# Nanobody designs against a response regulatory domain-containing protein

Target, a response regulatory domain-containing protein: MKKILFIEDEAAIHKTLSDALEKEEYEIISALDGEIGLRLAKEKAPDLILLDLVLPKIDGFEVLKSLKANTETERIPVIVLTNLEQMEDIQKAIDLGARTYLVKSNYDLKEVVDKIKKATEEV

Starting nanobody, numbered sequentially rather than by an antibody scheme: QLQLVESGGGLVQAGGSMRLSCAASGSVDVYFVGWHRQAPGKQRELVAAIIDGQTFYDDSVKGRFTISRDNTKNTVYLQMNSLKVEDTAVYYCARSDRYRAGIRYWGQGTQVTVSS

The two are predicted to dock like this:
């Protein structure tokens, strides 16, 4: 069973996507802020991280940078899932090492699940 | 080893169209392919990209530029319509590795000059 760390502060979005992914036999590890997310990435060693860039406490760009600078977590693929859609934000996330970038408004729930399934198959 | 060679640049009048090509010595069916540009005295900026099968455009070119790729020819294209003087720049093709999203390979660039 693949483990997904989902770093997202909005509880409704978190529950909706996590429920859908659990139906696809993923184990979901939830983090509601960036500090918790960084800790759980090390402690739980997930197979994939879903990261919103807009987070309380530590923003998602800082989370991504920290994940890729740490040898314990740098190999974990990170999919950015966020409402930020400016090319500057996209380029920054890719330069920091994001595996891919999903703008939330571009996809319905099934499309997001399908993208995540594809990414976990490309280990 | 992997080489990217841009072509198709040149001089064009404002309002005109131009298509840039980026011939790769290897596959372009990868996580990231994109076009950056650099105007004199400015930083290089990403203007169009294909990332994990999705297309993204900078607001300054949205609706005017179209990125595409032909995996059978290992070539990436940038179709540029309704060109403006501010589109004048050196255009660079960029590519990631197959399984890593970060940019690993750059072309040498092709000059695009839009005259009024």
């Amino acid at each position: 069973m693949k483990k997904i760390l989902f770093i997202e502060d909005e509880a409704a979005i978190h529950k909706t996507l996590s429920d859908a992914l659990e139906k696809e036999e993923y184990e979901i590890i939830s983090a509601l802020d960036g500090e918790i997310g960084l800790r759980l990435a090390k402690e739980k060693a997930p197979d994939l991280i879903l990261l919103d860039l807009v987070l309380p406490k530590i923003d998602g760009f800082e989370v991504l940078k920290s994940l890729k600078a740490n040898t314990e977590t740098e190999r974990i693929p990170v999919i950015v899932l966020t409402n930020l859609e400016q090319m500057e934000d996209i380029q920054k996330a890719i330069d920091l090492g994001a595996r891919t970038y999903l703008v939330k408004s571009n996809y319905d729930l099934k499309e997001v699940v399908d993208k995540i399934k594809k990414a976990t198959e490309e280990v | 080893q992997l080489q990217l060679v841009e072509s198709g640049g040149g001089l064009v009048q404002a309002g005109g169209s131009m298509r840039l090509s980026c011939a790769a010595s290897g596959s372009v069916d990868v996580y990231f392919v994109g076009w950056h540009r650099q105007a004199p005295g400015k930083q290089r900026e990403l203007v169009a990209a294909i990332i994990d099968g999705q297309t993204f455009y900078d607001d300054s070119v949205k609706g005017r530029f179209t990125i595409s790729r032909d995996n059978t020819k290992n070539t990436v294209y940038l179709q540029m319509n309704s060109l403006k003087v501010e589109d004048t720049a050196v255009y660079y093709c960029a590519r990631s590795d197959r399984y890593r999203a970060g940019i690993r390979y750059w072309g040498q660039g092709t000059q695009v000059t839009v005259s009024s």

All structures here, and all verdicts on binding, are computed rather than measured.

## The CDR loops and the target's helix and strand

Design 1 changes binder Tyr57 to Arg and Gly102 to Ile. Our model suggests that the pair hinders recognition of the target, so the starting nanobody remains the incumbent, the best design so far. Position 57 only grazes target Met87 either way. Ile102 gains packing against target Asp95, but binder Tyr31 loses its hydrogen bonds to target Arg99 and Glu122. Neither change can be blamed alone.

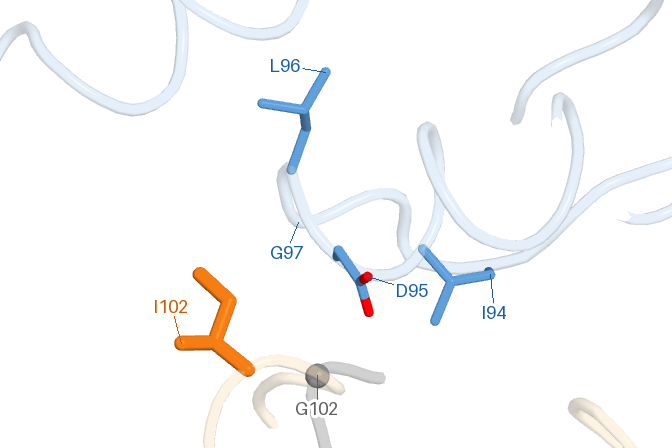
Binder Gly102 to Ile, with the old residue gray, the new one orange, and target Ile94, Asp95, Leu96 and Gly97 blue. Only one of the repeated predictions is pictured each time, with dashes for its possible hydrogen bonds; the text counts only contacts that most of the models share.

Design 2 changes binder Tyr31 to Met and Asp52 to Ile. Taken together, they appear to strongly disfavor predicted binding. No reliable pose emerges, so the new contacts are unknown. These hydrophobic side chains cannot replace Tyr31's hydrogen bonds or Asp52's salt bridge to target Lys118, which may account for the drop.

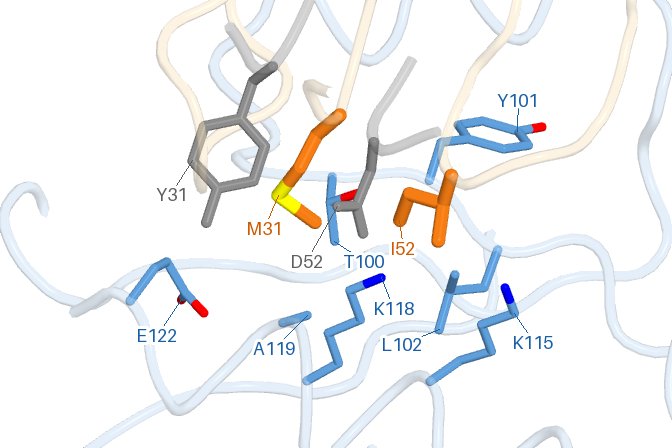
Binder Tyr31 to Met and Asp52 to Ile, with target Thr100, Lys115, Lys118 and Glu122.

Design 3 changes binder Gln54 to Asn. Computed binding strength seems level with the incumbent, which stays. The shorter amide gives up hydrogen bonds to target Tyr107 and the backbone of target Tyr101. New contacts may compensate, as binder Phe56 meets target Tyr101 and binder Asp59 bonds to target Gln86.

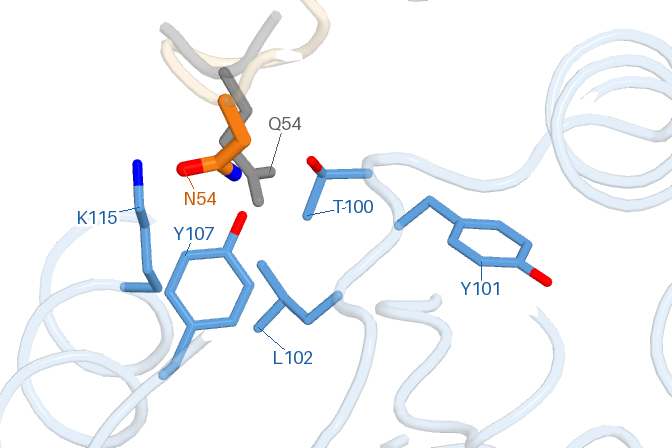
Binder Gln54 to Asn, with target Thr100, Tyr101, Leu102 and Tyr107.

Design 4 changes binder Gly102 to Val. Engineered into the incumbent, it preserves predicted binding and is not kept. A faint contact with target Ile94 becomes an equally faint one with Asp95, so the added bulk finds little to do. Binder Tyr31 trades its hydrogen bonds for one to the backbone of target Arg99.

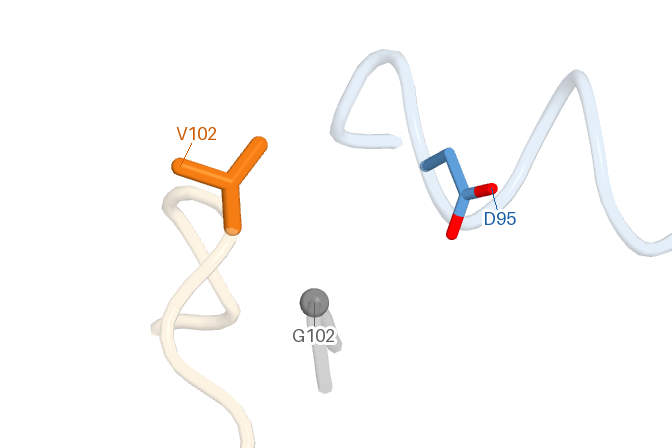
Binder Gly102 to Val near target Asp95, with the old binder laid onto the new pose.

Design 5 changes binder Phe56 to Trp. Our model suggests that this greatly hinders recognition. The larger ring keeps target Met87 and Ile90 and also reaches Glu85 and Val103, but binder Asp52 loses its packing on target Thr100 and its salt bridge to Lys118. Accommodating the indole may cost more elsewhere than it gains locally.

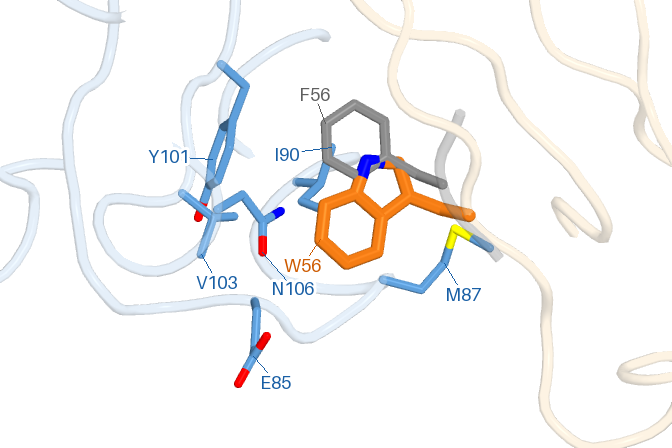
Binder Phe56 to Trp, with target Glu85, Met87, Ile90 and Val103.

Design 6 changes binder Ile51 to Tyr and Asp52 to Leu. As a pair, they appear to disfavor modelled binding. Tyr51 hydrogen-bonds to target Thr100 but leaves Ile94, while Leu52 rests against target Lys115 and cannot form a salt bridge. Losing both a hydrophobic contact and a charge pair is a plausible cause, though their shares are unknown.

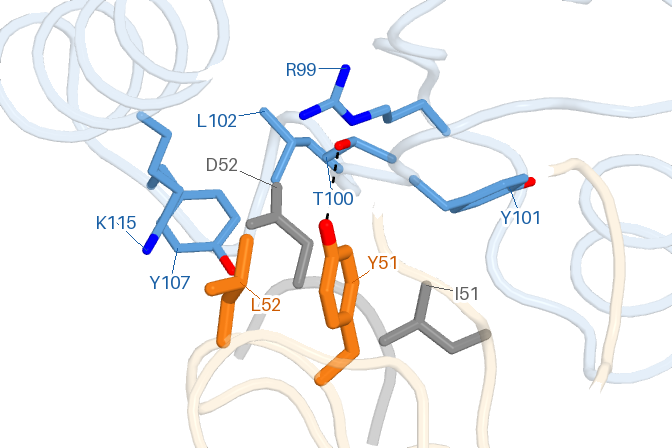
Binder Ile51 to Tyr and Asp52 to Leu near target Thr100 and Lys115, with the old binder laid onto the new pose.

Design 7 changes binder Ala49 to Ser. Predicted binding strength seems lower than for the incumbent. Alanine has no lasting target contact, and serine only brushes target Met87. Binder Arg104 gains a salt bridge to target Asp95, while binder Asp52 stops packing against target Thr100. These contacts do not clearly explain the decline.

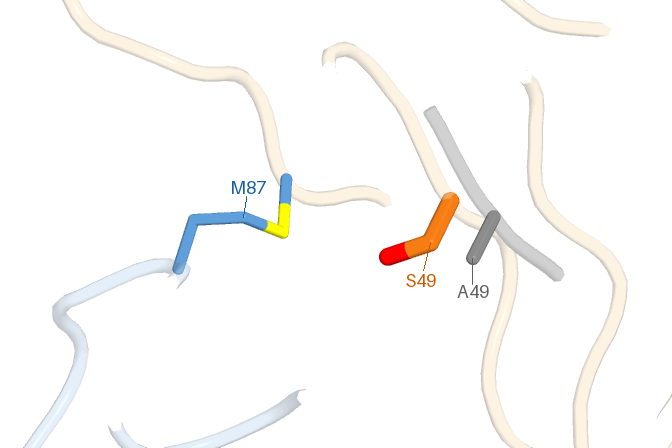
Binder Ala49 to Ser, with target Met87.

Design 8 changes binder Phe56 to Tyr. Built into the incumbent, it preserves computed binding and is not adopted. The ring still lies against target Met87 and Ile90 and adds Val103. The pose shifts, however, and binder Tyr31 loses its hydrogen bonds, so gains and losses may cancel.

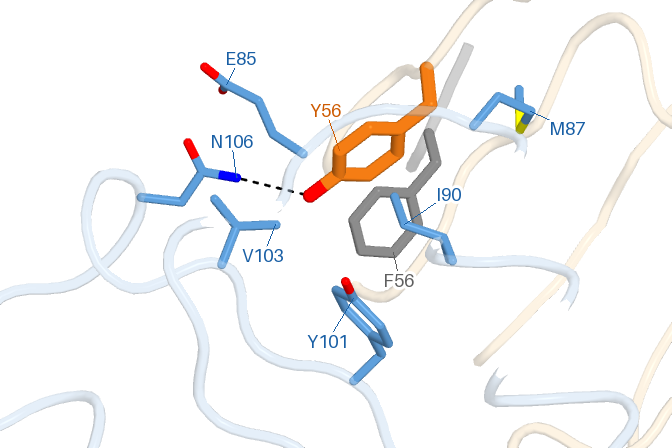
Binder Phe56 to Tyr, with target Met87, Ile90 and Val103.

## CDR1 and CDR3 around target Arg99

Design 9 changes binder Tyr31 to Glu. Our model suggests that this enhances recognition, and it becomes the incumbent. Hydrogen bonds to target Arg99 and Glu122 give way to a salt bridge with Arg99. That attraction seems to outweigh both the like charge of nearby Glu122 and the loss of binder Asp52's bridge to target Lys118.

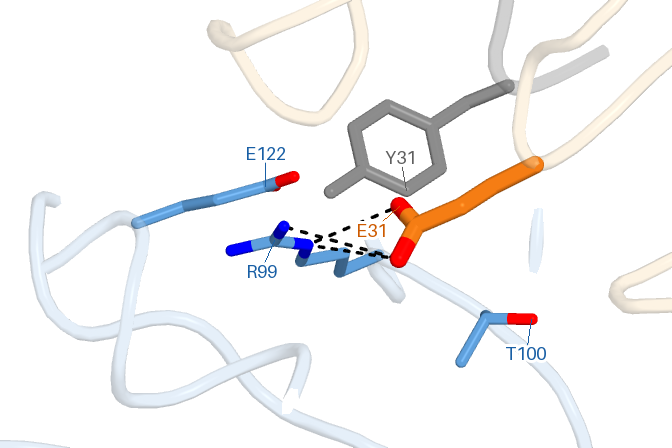
Binder Tyr31 to Glu, with target Arg99, Thr100 and Glu122.

Design 10 changes binder Ala101 to Gly. Taken on its own, it appears to favor predicted binding and is carried forward. Alanine skims target Gly97, and glycine also skims Ala98 and Arg99. Elsewhere, binder Glu31 gains a hydrogen bond to target Thr100 and binder Asp52 one to target Tyr107, while binder Gln54 loses its own. Removing the methyl group may let CDR3, and with it the whole binder, settle differently.

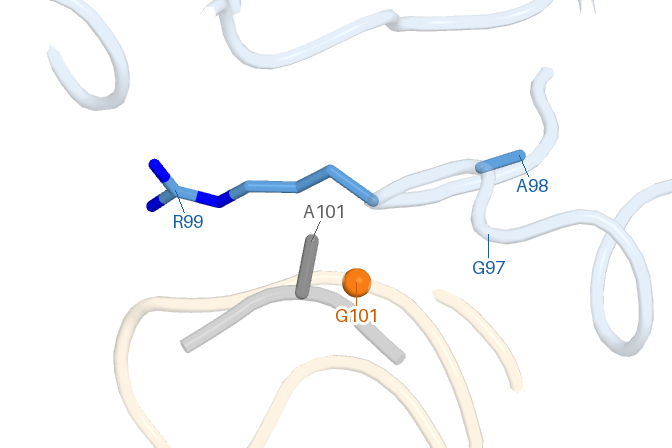
Binder Ala101 to Gly, with target Gly97, Ala98 and Arg99.

Design 11 changes binder Glu31 to Tyr and Arg100 to Tyr. Computed binding strength seems higher than for the incumbent, and both changes are kept. The restored Tyr31 packs against target Arg99, Thr100 and Glu122, hydrogen-bonding to the last. Tyr100 packs against and bonds to target Arg75, where Arg100 brought positive charges together. Each change replaces a likely repulsion with a hydrogen bond, so neither gets sole credit.

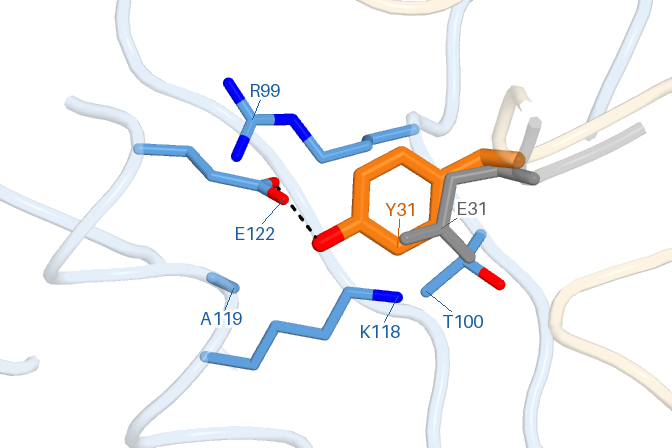
Binder Glu31 to Tyr, with target Arg99, Thr100 and Glu122.

Design 12 changes binder Gly102 to Ser. Engineered into the new incumbent, it sharply loosens predicted binding. Gly102 now makes a backbone-to-backbone hydrogen bond with target Ala98, which serine loses, and binder Tyr100's bond to target Arg75 goes too. This loop arrangement may depend on glycine, whereas the earlier one lacks that backbone bond and tolerates valine.

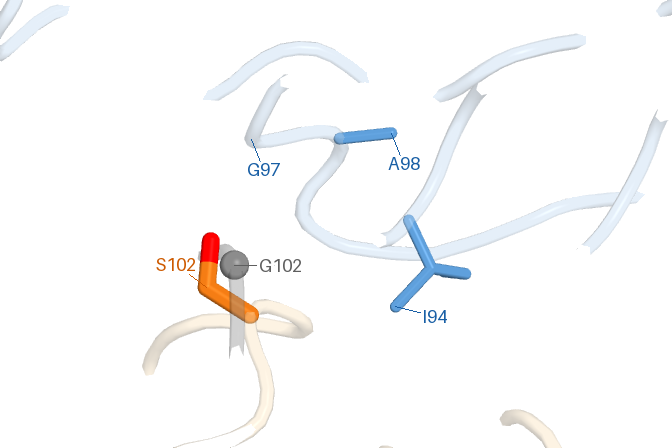
Binder Gly102 to Ser, with target Ile94, Gly97 and Ala98.

Design 13 changes binder Tyr31 to Glu and Phe32 to Tyr. Our model suggests that the pair severely hinders recognition. Glu31 again bridges to target Arg99 beside Glu122, and Tyr32 stays on target Ile94, but binder Tyr99 loses its backbone bond to target Arg99. Since Glu31 helps in design 9, a hydroxyl beside hydrophobic Ile94 is a suspect, although the surrounding design also differs.

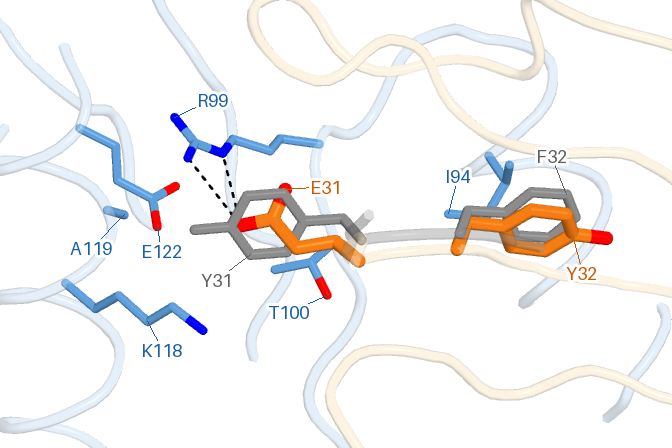
Binder Tyr31 to Glu and Phe32 to Tyr, with target Ile94, Arg99, Thr100 and Glu122.

Design 14 changes binder Asp29 to Arg. On its own, it appears to disfavor modelled binding. Neither side chain holds a steady contact with the target, so the contacts leave the cost of this charge reversal unexplained.

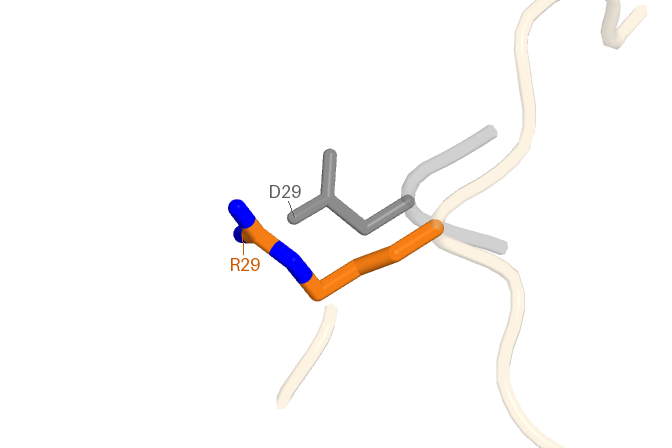
Binder Asp29 to Arg, with no target residue close enough to be drawn.

Design 15 changes binder Tyr31 to Phe. Predicted binding strength seems lower than for the incumbent. The ring still lies against target Arg99 and Thr100, but both the packing and the hydrogen bond with Glu122 disappear. Only the hydroxyl is removed, which suggests that it is what ties this ring to the target's carboxylate.

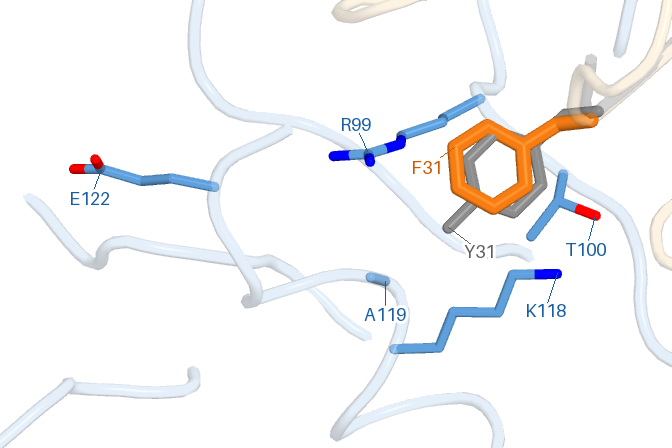
Binder Tyr31 to Phe, with target Arg99, Thr100 and Glu122.

## Aromatic and charged positions across the loops

Design 16 changes binder Tyr57 to Leu and Tyr99 to Glu. Introduced into the incumbent, the pair preserves computed binding and is not retained. Position 57 stays at the fringe of target Met87. Position 99 bonds to target Arg99 through its own backbone, which probably explains why such a different side chain serves as well.

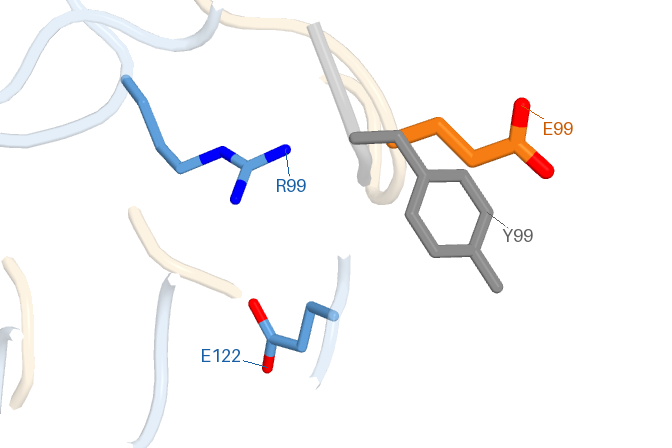
Binder Tyr99 to Glu, with target Arg99 and Glu122.

Design 17 changes binder Phe56 to Tyr, now in the current incumbent. Our model suggests that this does not affect recognition, and Phe56 stays. Both rings cover target Met87, Ile90 and Val103. The hydroxyl gains a hydrogen bond to target Asn106 as binder Gln54 loses one to the same residue, apparently an even exchange.

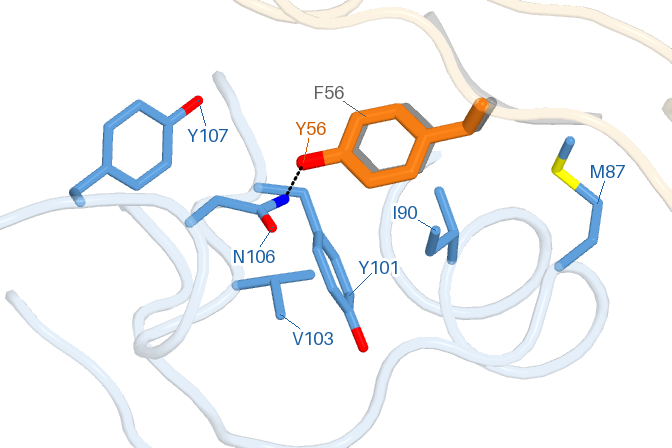
Binder Phe56 to Tyr, with target Met87, Ile90, Val103 and Asn106.

Design 18 changes binder Asp52 to Tyr and Tyr100 to Asp. Together they appear to strongly disfavor predicted binding. Tyr52 spreads over target Thr100, Leu102 and Lys115 but forfeits the salt bridge that Asp52 now makes with Lys115. Asp100 loses target Arg75 despite their opposite charges, and the pose shifts. New CDR1 contacts with target Lys118 and Glu122 seem unable to make up for the combined losses.

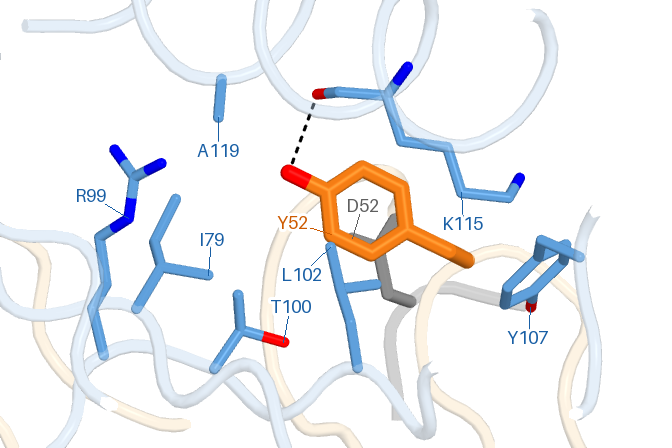
Binder Asp52 to Tyr, with target Thr100, Leu102, Tyr107 and Lys115.

Design 19 changes binder Tyr31 to Ile and Phe32 to Tyr. Computed binding strength seems far lower than for the incumbent. Ile31 keeps target Arg99 but loses Thr100 and Glu122, while Tyr32 remains on target Ile94. Binder Ile51, Gln54 and Phe56 also shed contacts. Both designs containing Tyr32 fare badly, but neither separates it from a change at position 31.

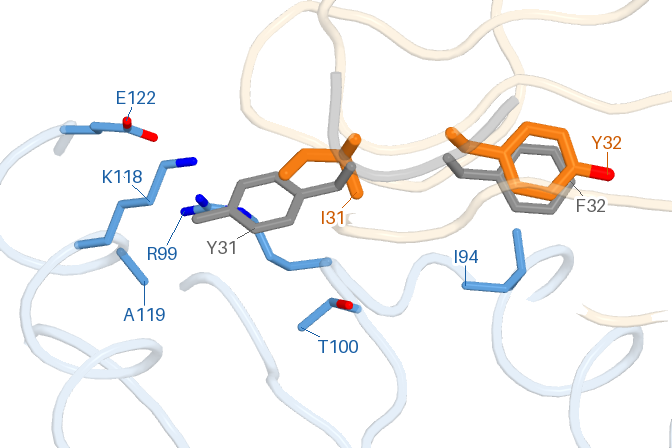
Binder Tyr31 to Ile and Phe32 to Tyr, with target Ile94, Arg99, Thr100 and Glu122.

## The whole interface

The best overall is design 11: QLQLVESGGGLVQAGGSMRLSCAASGSVDVYFVGWHRQAPGKQRELVAAIIDGQTFYDDSVKGRFTISRDNTKNTVYLQMNSLKVEDTAVYYCARSDRYYGGIRYWGQGTQVTVSS

It differs from the starting nanobody only by Arg100 to Tyr and Ala101 to Gly, because position 31 returns to tyrosine. Its predicted binding is far better than at the start, and its interface is modelled with confidence.

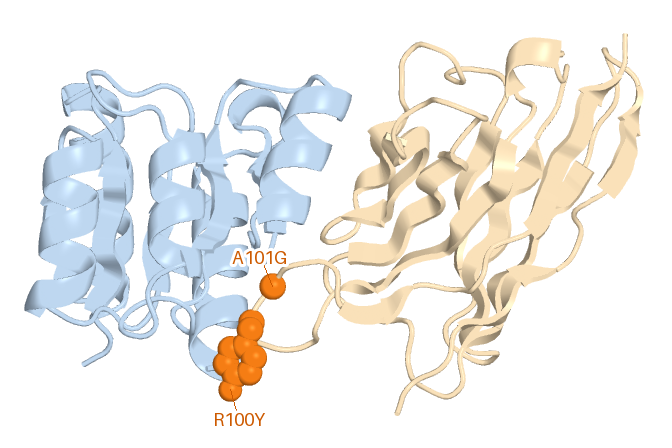
The final complex, with the target pale blue, the binder pale orange, and the changes Arg100 to Tyr and Ala101 to Gly as orange spheres.

The predictions favor a binder that covers target Met87, Ile90, Ile94 and Val103 with hydrophobic side chains, here binder Phe32, Leu46, Ile51, Phe56 and Ile103. Position 56 accepts Phe or Tyr, while Leu46 and Ile103 are never varied.

Around that patch, they favor polar partners for the target's charges. Binder Tyr31 offers a ring to target Arg99 and a hydroxyl to target Glu122, although Glu31 does better with the starting CDR3. Binder Asp52 pairs with a target lysine, and every design replacing it does worse, always alongside a second change. In CDR3, the favored arrangement has a neutral Tyr100 against target Arg75, followed by Gly101 and Gly102, whose backbone meets target Ala98. Binder positions 54, 57 and 99 tolerate Asn, Leu and Glu, respectively.

The predictions argue against binder Trp56, Phe31, Ser49 and Arg29, against Ser102 once that backbone bond has formed, and less certainly against Tyr32. Above all, they disfavor extra bulk that wins local contacts at the expense of the surrounding hydrogen bonds and salt bridges.